User: A tyrosine sits among the acidic and hydrophobic residues of a helical surface on this target, a DUF86-containing protein from a mine drainage metagenome. How does the starting nanobody meet it?

Target: MTTESERDARRIDDMLDVLRDLREHLRIGWEAFSRDRDTQKIVAYDLMILGEAAGKLSKRTQKANPSIPWDDIVEYRNDLIHEYQRIDLEGTWDFVTQKLPALERRLRRARVAPTRPD

Starting nanobody: QVQLVESGGGPVEAGGSLRLSCAASGRTSSIRAMAWFRQAPGKEREFLSVLNWRYDRTSIADSVKGRFTMSRDPAKITVYLQMNGLKPEDTAVYYCAASSDIFVLKNPFPEYYDDWGQGTQVTVSS

Predicted complex (target, then binder):
Amino acid sequence: MTTESERDARRIDDMLDVLRDLREHLRIGWEAFSRDRDTQKIVAYDLMILGEAAGKLSKRTQKANPSIPWDDIVEYRNDLIHEYQRIDLEGTWDFVTQKLPALERRLRRARVAPTRPD
Amino acid sequence: QVQLVESGGGPVEAGGSLRLSCAASGRTSSIRAMAWFRQAPGKEREFLSVLNWRYDRTSIADSVKGRFTMSRDPAKITVYLQMNGLKPEDTAVYYCAASSDIFVLKNPFPEYYDDWGQGTQVTVSS
Repeated sequence: MTTESERDARRIDDMLDVLRDLREHLRIGWEAFSRDRDTQKIVAYDLMILGEAAGKLSKRTQKANPSIPWDDIVEYRNDLIHEYQRIDLEGTWDFVTQKLPALERRLRRARVAPTRPD
Repeated sequence: QVQLVESGGGPVEAGGSLRLSCAASGRTSSIRAMAWFRQAPGKEREFLSVLNWRYDRTSIADSVKGRFTMSRDPAKITVYLQMNGLKPEDTAVYYCAASSDIFVLKNPFPEYYDDWGQGTQVTVSS
């Protein structure tokens, strides 16, 4: 039987995998990204997976890591479901190139400091 | 870089109202959200409200819900904080902040905001 802590660790690992995938897809540069609809679709899908994993995380783990904007990451997924064709290309580029390292560090800290079991 | 200028603060009697404004200039195309915070002497900055630019959504802190309302000017990069039913405990310096982070929809944490104004003083007398 999988514990809540083990499930949360798996969900954090999924989020970290998504962040690595996002970096890889944007290595083609801004000019290529802004013109490549297939890459834009993959990136939108990755952002939706990020939100899904965040939403499945236990409230205990979310509260233990309050500097991560869990609700906002989940809500961004919900908005993308209805507005995929209008993805914020510049904002996504800026996130991956400027903000992603900080989120990755916070997630790694959350990963190695699990809450105590009940 | 984004420059933010708050205005509209000042003295007000308890029960009164004020409207704060924050105008953005500079590289405003990078803005994804704008927020209001306040800081009373000796306290940490307190989140009040955020407006997300892409979704035209506001979120407001429970402590001021029902009394404070955030809005924006659709023609300019300007946000407002309408403050009603002011109390002496609302006395603080009020700050405007801006973020380029796509994950700032309800985010209350100051470290997610890249640019800050100098603040405007609100003083509520009893």

Reply: That is the target's Tyr76, numbering each chain sequentially rather than by an antibody scheme. The binder's Ile102 and Phe103, in CDR3, lie against it and the target's Phe95, while Tyr55 reaches it from CDR2. Salt bridges and hydrogen bonds surround them. All structures and effects here are computed, not measured, with each outcome resting on how a structure prediction model scores the interface.

User: What does the binder substitution R57T do in CDR2?

Reply: It is predicted to weaken binding. Arg57 forms salt bridges with the target's Glu75 and Asp79, and the mutant cannot be placed reliably. Threonine probably lacks both the reach and the charge for this acidic patch.

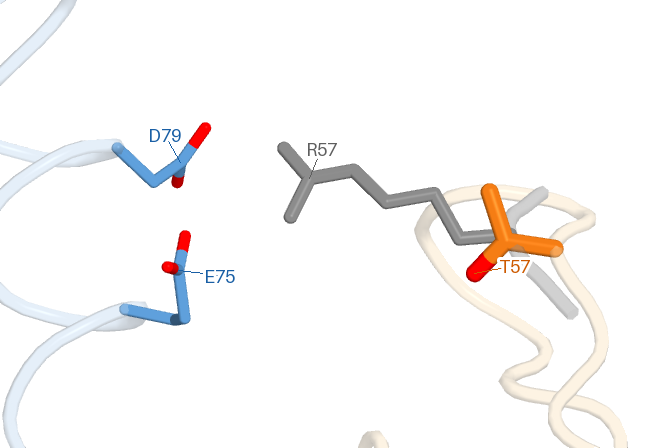
R57T beside the target's Glu75 and Asp79, with the old side chain gray, the new one orange and target residues blue. The close-ups each come from a single predicted structure, whose polar contacts are dashed; the text goes by what most predictions agree on, which may be fewer bonds.

User: And I102V, in CDR3?

Reply: Predicted binding is reduced. Ile102 rests against the target's Tyr76, Gly91 and Phe95, whereas the valine mutant's position is uncertain. Valine is just one carbon smaller, which suggests that this hydrophobic spot needs filling closely.

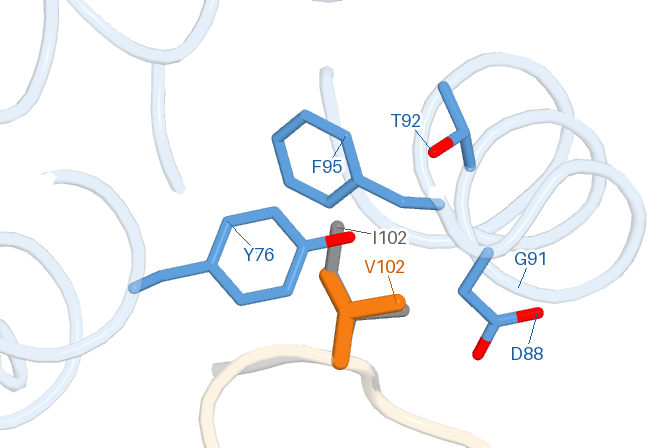
I102V with the target's Tyr76, Gly91 and Phe95.

User: What about its neighbor, with D101T?

Reply: That mutant is far inferior by the score. Asp101 lies against the target's Lys99, and threonine leaves no dependable model of the complex. Negative charge near the lysine may help, or aspartate may shape the loop, but this contact alone hardly explains so large a loss.

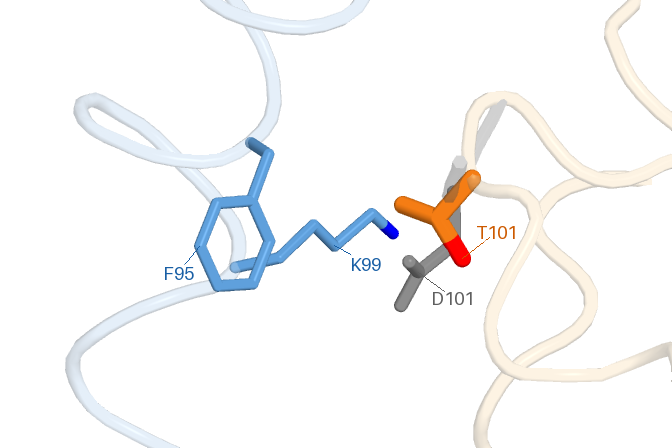
D101T laid onto the earlier design's pose, near the target's Phe95 and Lys99.

User: How does F109Y fare, further along CDR3?

Reply: Predicted binding is improved. Phe109 touches Pro66 and Ser67 in a target loop. Tyrosine keeps the ring against Pro66 and adds a hydrogen bond to its backbone, a plausible source of the gain in this setting. This becomes the best design so far, and the next mutants build on it.

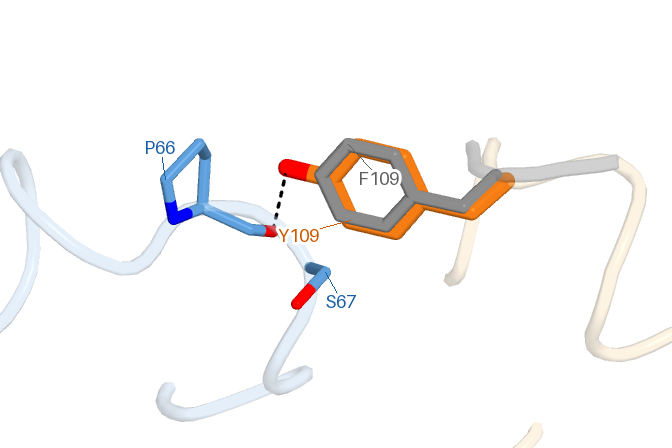
F109Y beside the target's Pro66 and Ser67.

User: What happens with Y112H, also in CDR3?

Reply: Histidine is predicted to weaken binding. Tyr112 hydrogen-bonds to the target's Ser67 backbone and Arg106, and leans on Pro69 and Arg106. His112 keeps the Ser67 and Pro69 contacts but loses Arg106, presumably because the smaller ring cannot span the distance.

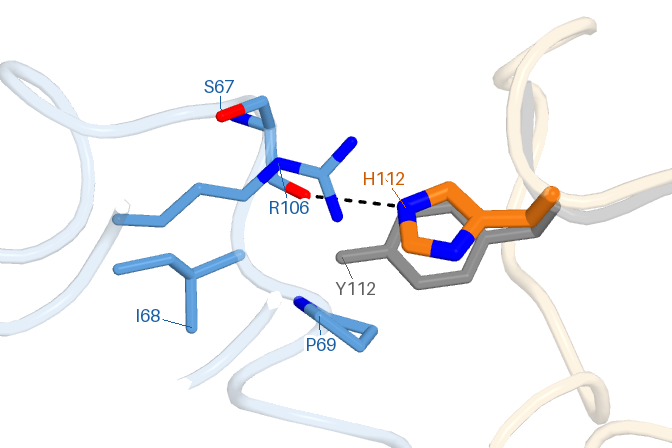
Y112H with the target's Ser67, Pro69 and Arg106.

User: And a charge reversal in CDR1, R32E?

Reply: Predicted binding is sharply reduced. Arg32 lies against the target's Asp88 and forms a salt bridge with it, while the mutant has no trustworthy placement. Glutamate likely turns that attraction into repulsion.

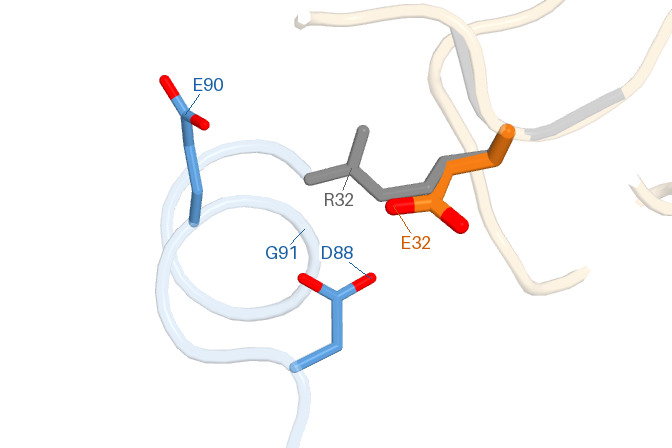
R32E laid onto the earlier design's pose, near the target's Asp88 and Glu90.

User: What does L105P do in CDR3?

Reply: It is far superior by the score. Leu105 touches the target's Asp72, Glu75 and Tyr76, with a backbone hydrogen bond to Asp72. Proline cannot donate that bond and sits against the target's Ser67 and Pro69 instead.

Other contacts shift too. The binder's Asn52 gains a hydrogen bond to Asp72, Arg54 takes over the Asp79 salt bridge from Arg57, and Tyr55 meets Glu75. The binder's Phe103 leaves the target's Leu50, and Arg32 loses its close fit against Asp88. Proline restricts the backbone, so it may hold CDR3 in a shape that seats the whole binder better. It joins Tyr109 in the best design so far.

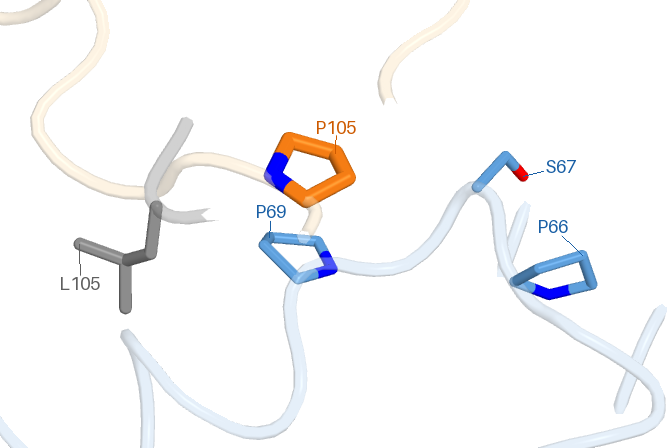
L105P near the target's Ser67 and Pro69, with the old binder laid onto the new pose.

User: What about Y55F+D114E, in CDR2 and CDR3?

Reply: Together they are predicted to strengthen binding. Tyr55 touches the target's Glu75 and Asp79, and Phe55 adds Tyr76. Glu114 keeps the salt bridge that Asp114 makes with the target's Lys99. The binder's Phe103 also regains Leu50, while Asn107 hydrogen-bonds to the target's Pro66 backbone and Tyr109 settles against that proline. This mutant alone cannot divide the credit, and both substitutions carry forward in the best design so far.

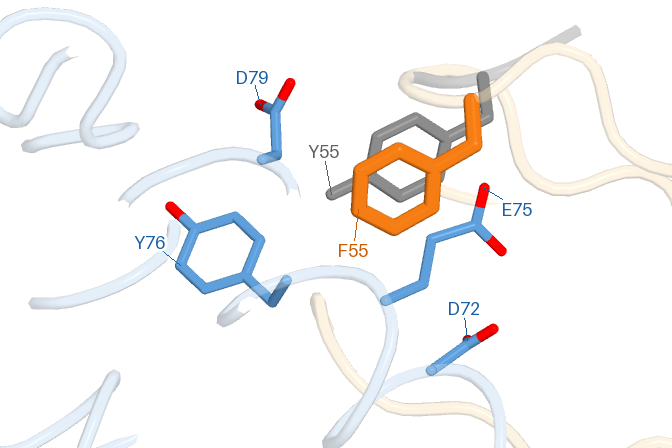
Y55F with the target's Glu75, Tyr76 and Asp79.

User: How does R54K+Y109S compare?

Reply: Predicted binding is reduced. Lys54 keeps the arginine's contact with the target's Tyr76 and its salt bridge with Asp79, but loses a hydrogen bond to the Arg86 backbone. Ser109 gives up the target's Pro66 and Ser67 without finding a lasting partner, and the binder's Asn107 loses its Pro66 bond. Either the arginine's branched tip or the aromatic ring could be what is missed.

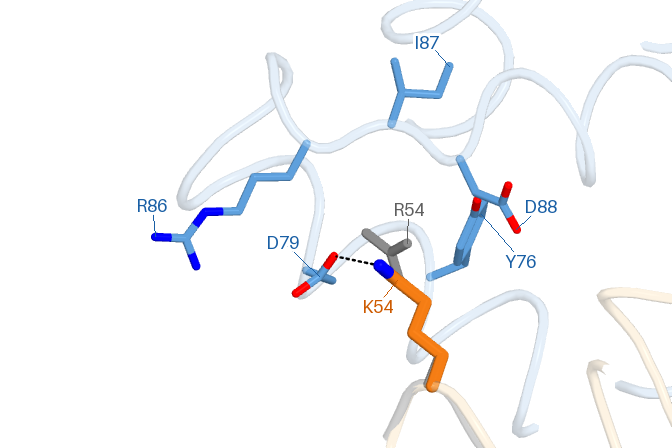
R54K with the target's Tyr76, Asp79 and Arg86.

User: What if F55Y restores the tyrosine and Glu114 stays?

Reply: That is inferior by the score. Tyr55 gains a hydrogen bond to the target's Asp79 but leaves Tyr76. The binder's Phe103 loses Leu50, and Asn107 and Tyr109 lose Pro66. This isolates a benefit from Phe55, perhaps because a ring without a hydroxyl can settle against Tyr76. The separate value of Glu114 remains unknown.

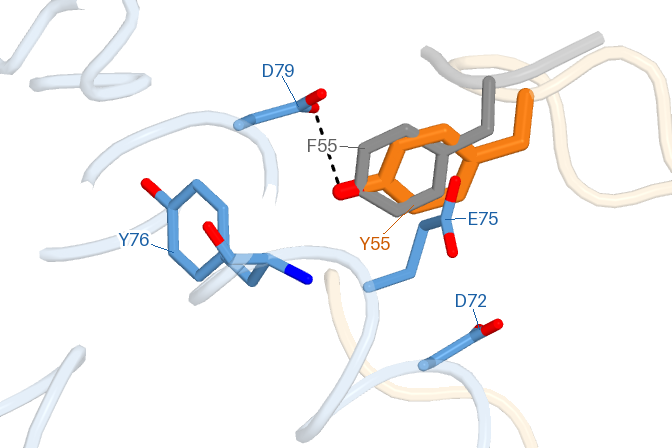
F55Y with the target's Glu75, Tyr76 and Asp79.

User: And K106R, in CDR3?

Reply: It is predicted to weaken binding greatly. Lys106 now forms a salt bridge with the target's Asp71, which arginine keeps while lying closer against it. The binder's Asp101 gains a salt bridge to Lys99, but Ser100 loses its hydrogen bonds to the target's Asp94 and Lys99, and Asn107 loses its bond to Pro66. The bulkier group may displace the loop despite having the same charge.

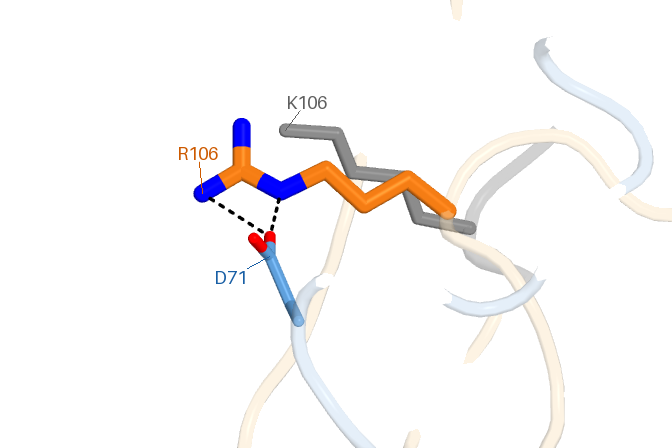
K106R beside the target's Asp71.

User: What does going back with Y109F do?

Reply: Predicted binding is essentially unchanged. Both rings lie against the target's Pro66 and Ser67. Tyr109 no longer makes its earlier hydrogen bond in this design, which may be why the hydroxyl now matters little. The best design so far keeps tyrosine.

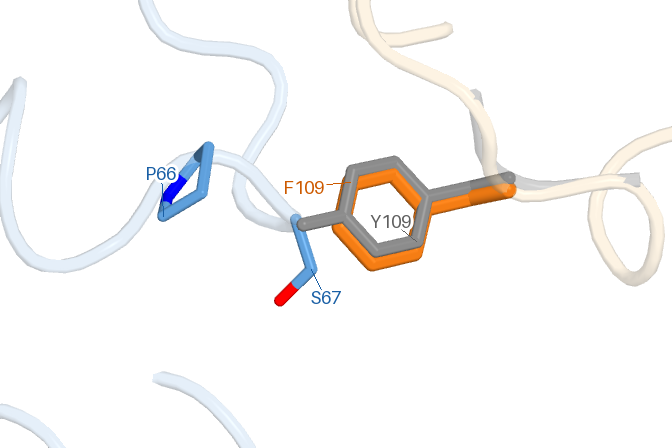
Y109F beside the target's Pro66 and Ser67.

User: What about F103K?

Reply: Predicted binding is greatly reduced. The binder's Phe103 nestles among the target's Leu50, Pro69, Asp72, Ile73, Tyr76 and Phe95. With lysine, no convincing arrangement emerges. Losing the ring and burying a charge in a mostly hydrophobic pocket are both likely to be costly.

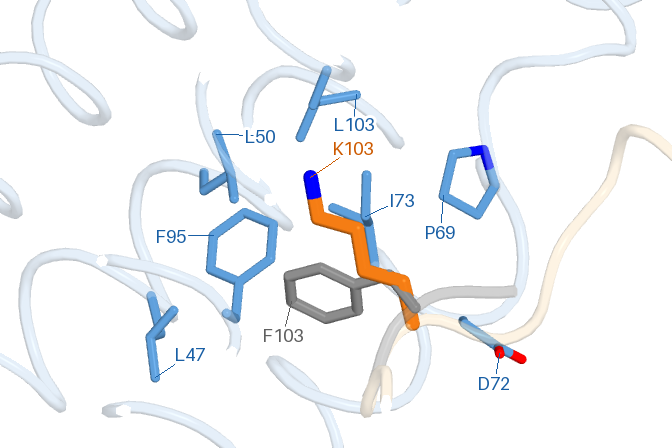
F103K laid onto the earlier design's pose, near the target's Leu50, Ile73 and Phe95.

User: And S100K, near the start of CDR3?

Reply: The mutant is inferior by the score. Ser100 hydrogen-bonds to the target's Asp94 and Lys99, and lysine trades both for a bond to Gln98. It probably overshoots the serine's partners, and it brings positive charge near Lys99.

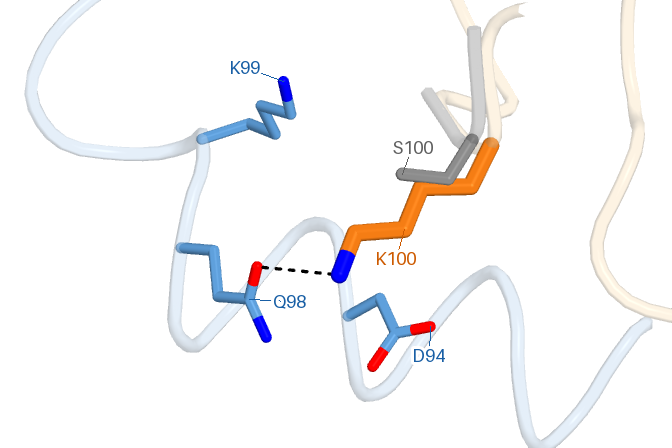
S100K with the target's Asp94, Gln98 and Lys99.

User: How does D101G+Y109N fare?

Reply: The pair is predicted to weaken binding. Asp101 rests on the target's Lys99, whereas glycine only grazes it and Asp94. Asn109 leaves the target's Pro66 and Ser67 and just brushes Arg106.

The binder's Arg57, Ser99 and Phe103 gain contacts with the target's Asp71, Lys99 and Leu47, respectively. However, its Ser100 and Asn107 lose hydrogen bonds to Lys99 and Pro66, and its Glu111 loses a salt bridge with Arg106. Either smaller residue might loosen the loop.

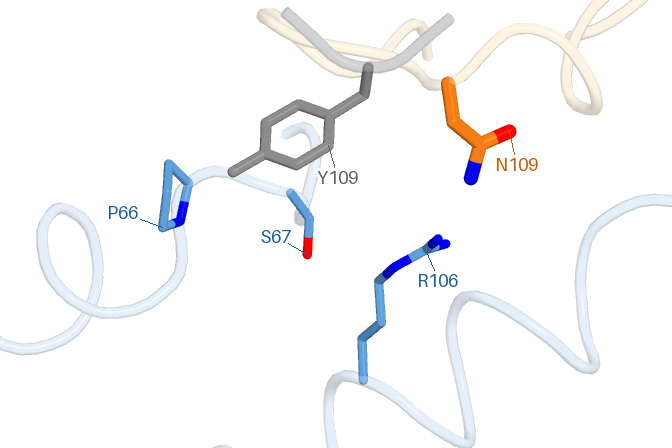
Y109N with the target's Pro66, Ser67 and Arg106.

User: What does F103W do?

Reply: It is far inferior by the score. Tryptophan keeps all the phenylalanine's partners and also reaches the target's Leu47 and Leu103, but the binder's Asn107 and Tyr109 lose Pro66. The larger ring may fit only by pushing the rest of CDR3 out of place, so extra contacts need not mean a better interface.

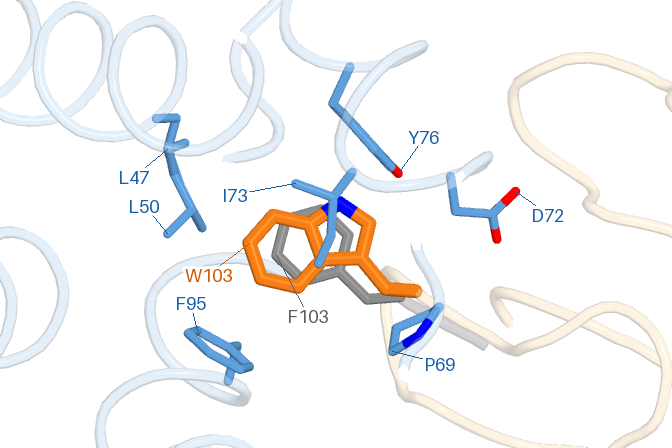
F103W among the target's Leu47, Leu50, Ile73, Tyr76 and Phe95.

User: And R32W+V104A?

Reply: Predicted binding is steeply reduced. Arg32 pairs with the target's Asp88, and Val104 bonds through its backbone to the target's Asp72. The mutant's placement is too uncertain to assign new contacts. Losing the arginine's charge would fit the R32E result, but alanine may also contribute by making CDR3 more flexible.

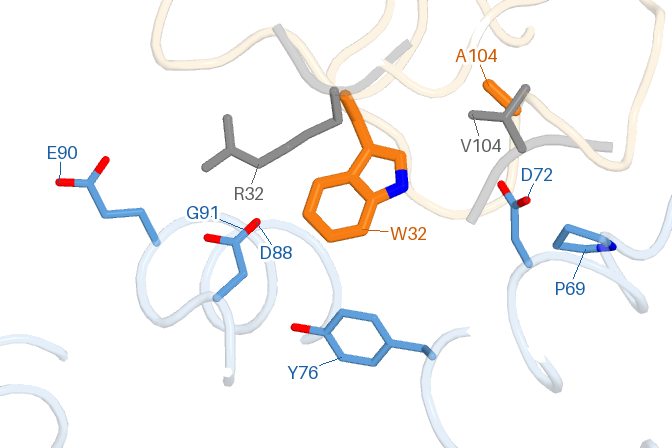
R32W+V104A laid onto the earlier design's pose, near the target's Asp72 and Asp88.

User: What about N52R+V104I, in CDR2 and CDR3?

Reply: These are predicted to weaken binding. Arg52 replaces the asparagine's hydrogen bond to the target's Asp72 with a salt bridge and closer contact, while Ile104 keeps the backbone bond to Asp72. However, the binder's Arg54 and Phe55 lose Tyr76, and Phe103 loses Leu50. Added bulk at either position may pry the binder away from the hydrophobic center.

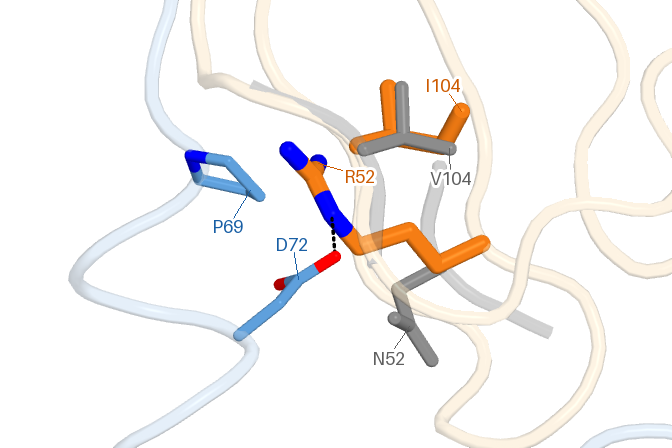
N52R+V104I with the target's Pro69 and Asp72.

User: Which design is best overall?

Reply: The one carrying Y55F+L105P+F109Y+D114E. It is far superior to the start by the score, and its interface is predicted with confidence.

Final nanobody: QVQLVESGGGPVEAGGSLRLSCAASGRTSSIRAMAWFRQAPGKEREFLSVLNWRFDRTSIADSVKGRFTMSRDPAKITVYLQMNGLKPEDTAVYYCAASSDIFVPKNPYPEYYEDWGQGTQVTVSS

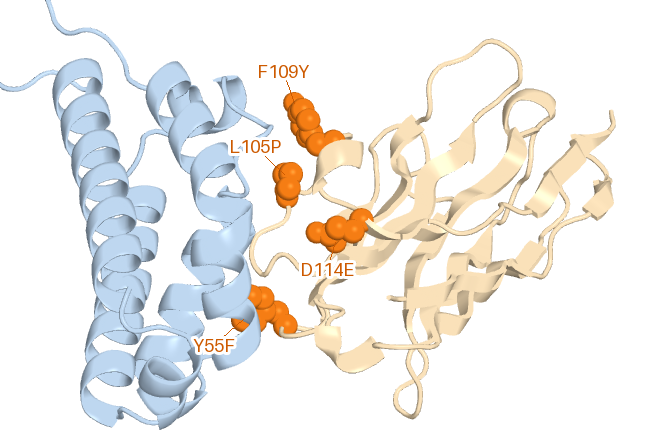
The whole final complex, with the target pale blue, the binder pale orange and side chains that differ from the start as orange spheres.

User: What does this target want from a binder?

Reply: The predictions favor a closely fitted hydrophobic center, with the binder's Ile102 and Phe103 against the target's Tyr76 and Phe95, and Phe55 also meeting Tyr76. Next to the target's Pro66 to Pro69 loop, they favor proline at binder position 105, either tyrosine or phenylalanine at 109, and Tyr112 reaching the target's Arg106.

Around that center, they favor complementary charges. The binder's Arg32 faces Asp88, Arg57 faces Asp72 and Glu75, and Lys106 faces Asp71. Its Arg54 pairs with Asp79, though that position is only changed alongside another. Near the target's Lys99, the binder's small polar Ser100 and acidic Asp101 are preferred, with an acidic residue at 114 supplying a salt bridge.

They disfavor removing the charge at binder position 57, reversing it at 32, shrinking 102 or 112, putting lysine or tryptophan at 103, and enlarging 100 or 106. A new bond or contact is worth little here when it comes at the expense of the fit around the target's Tyr76 and Pro66.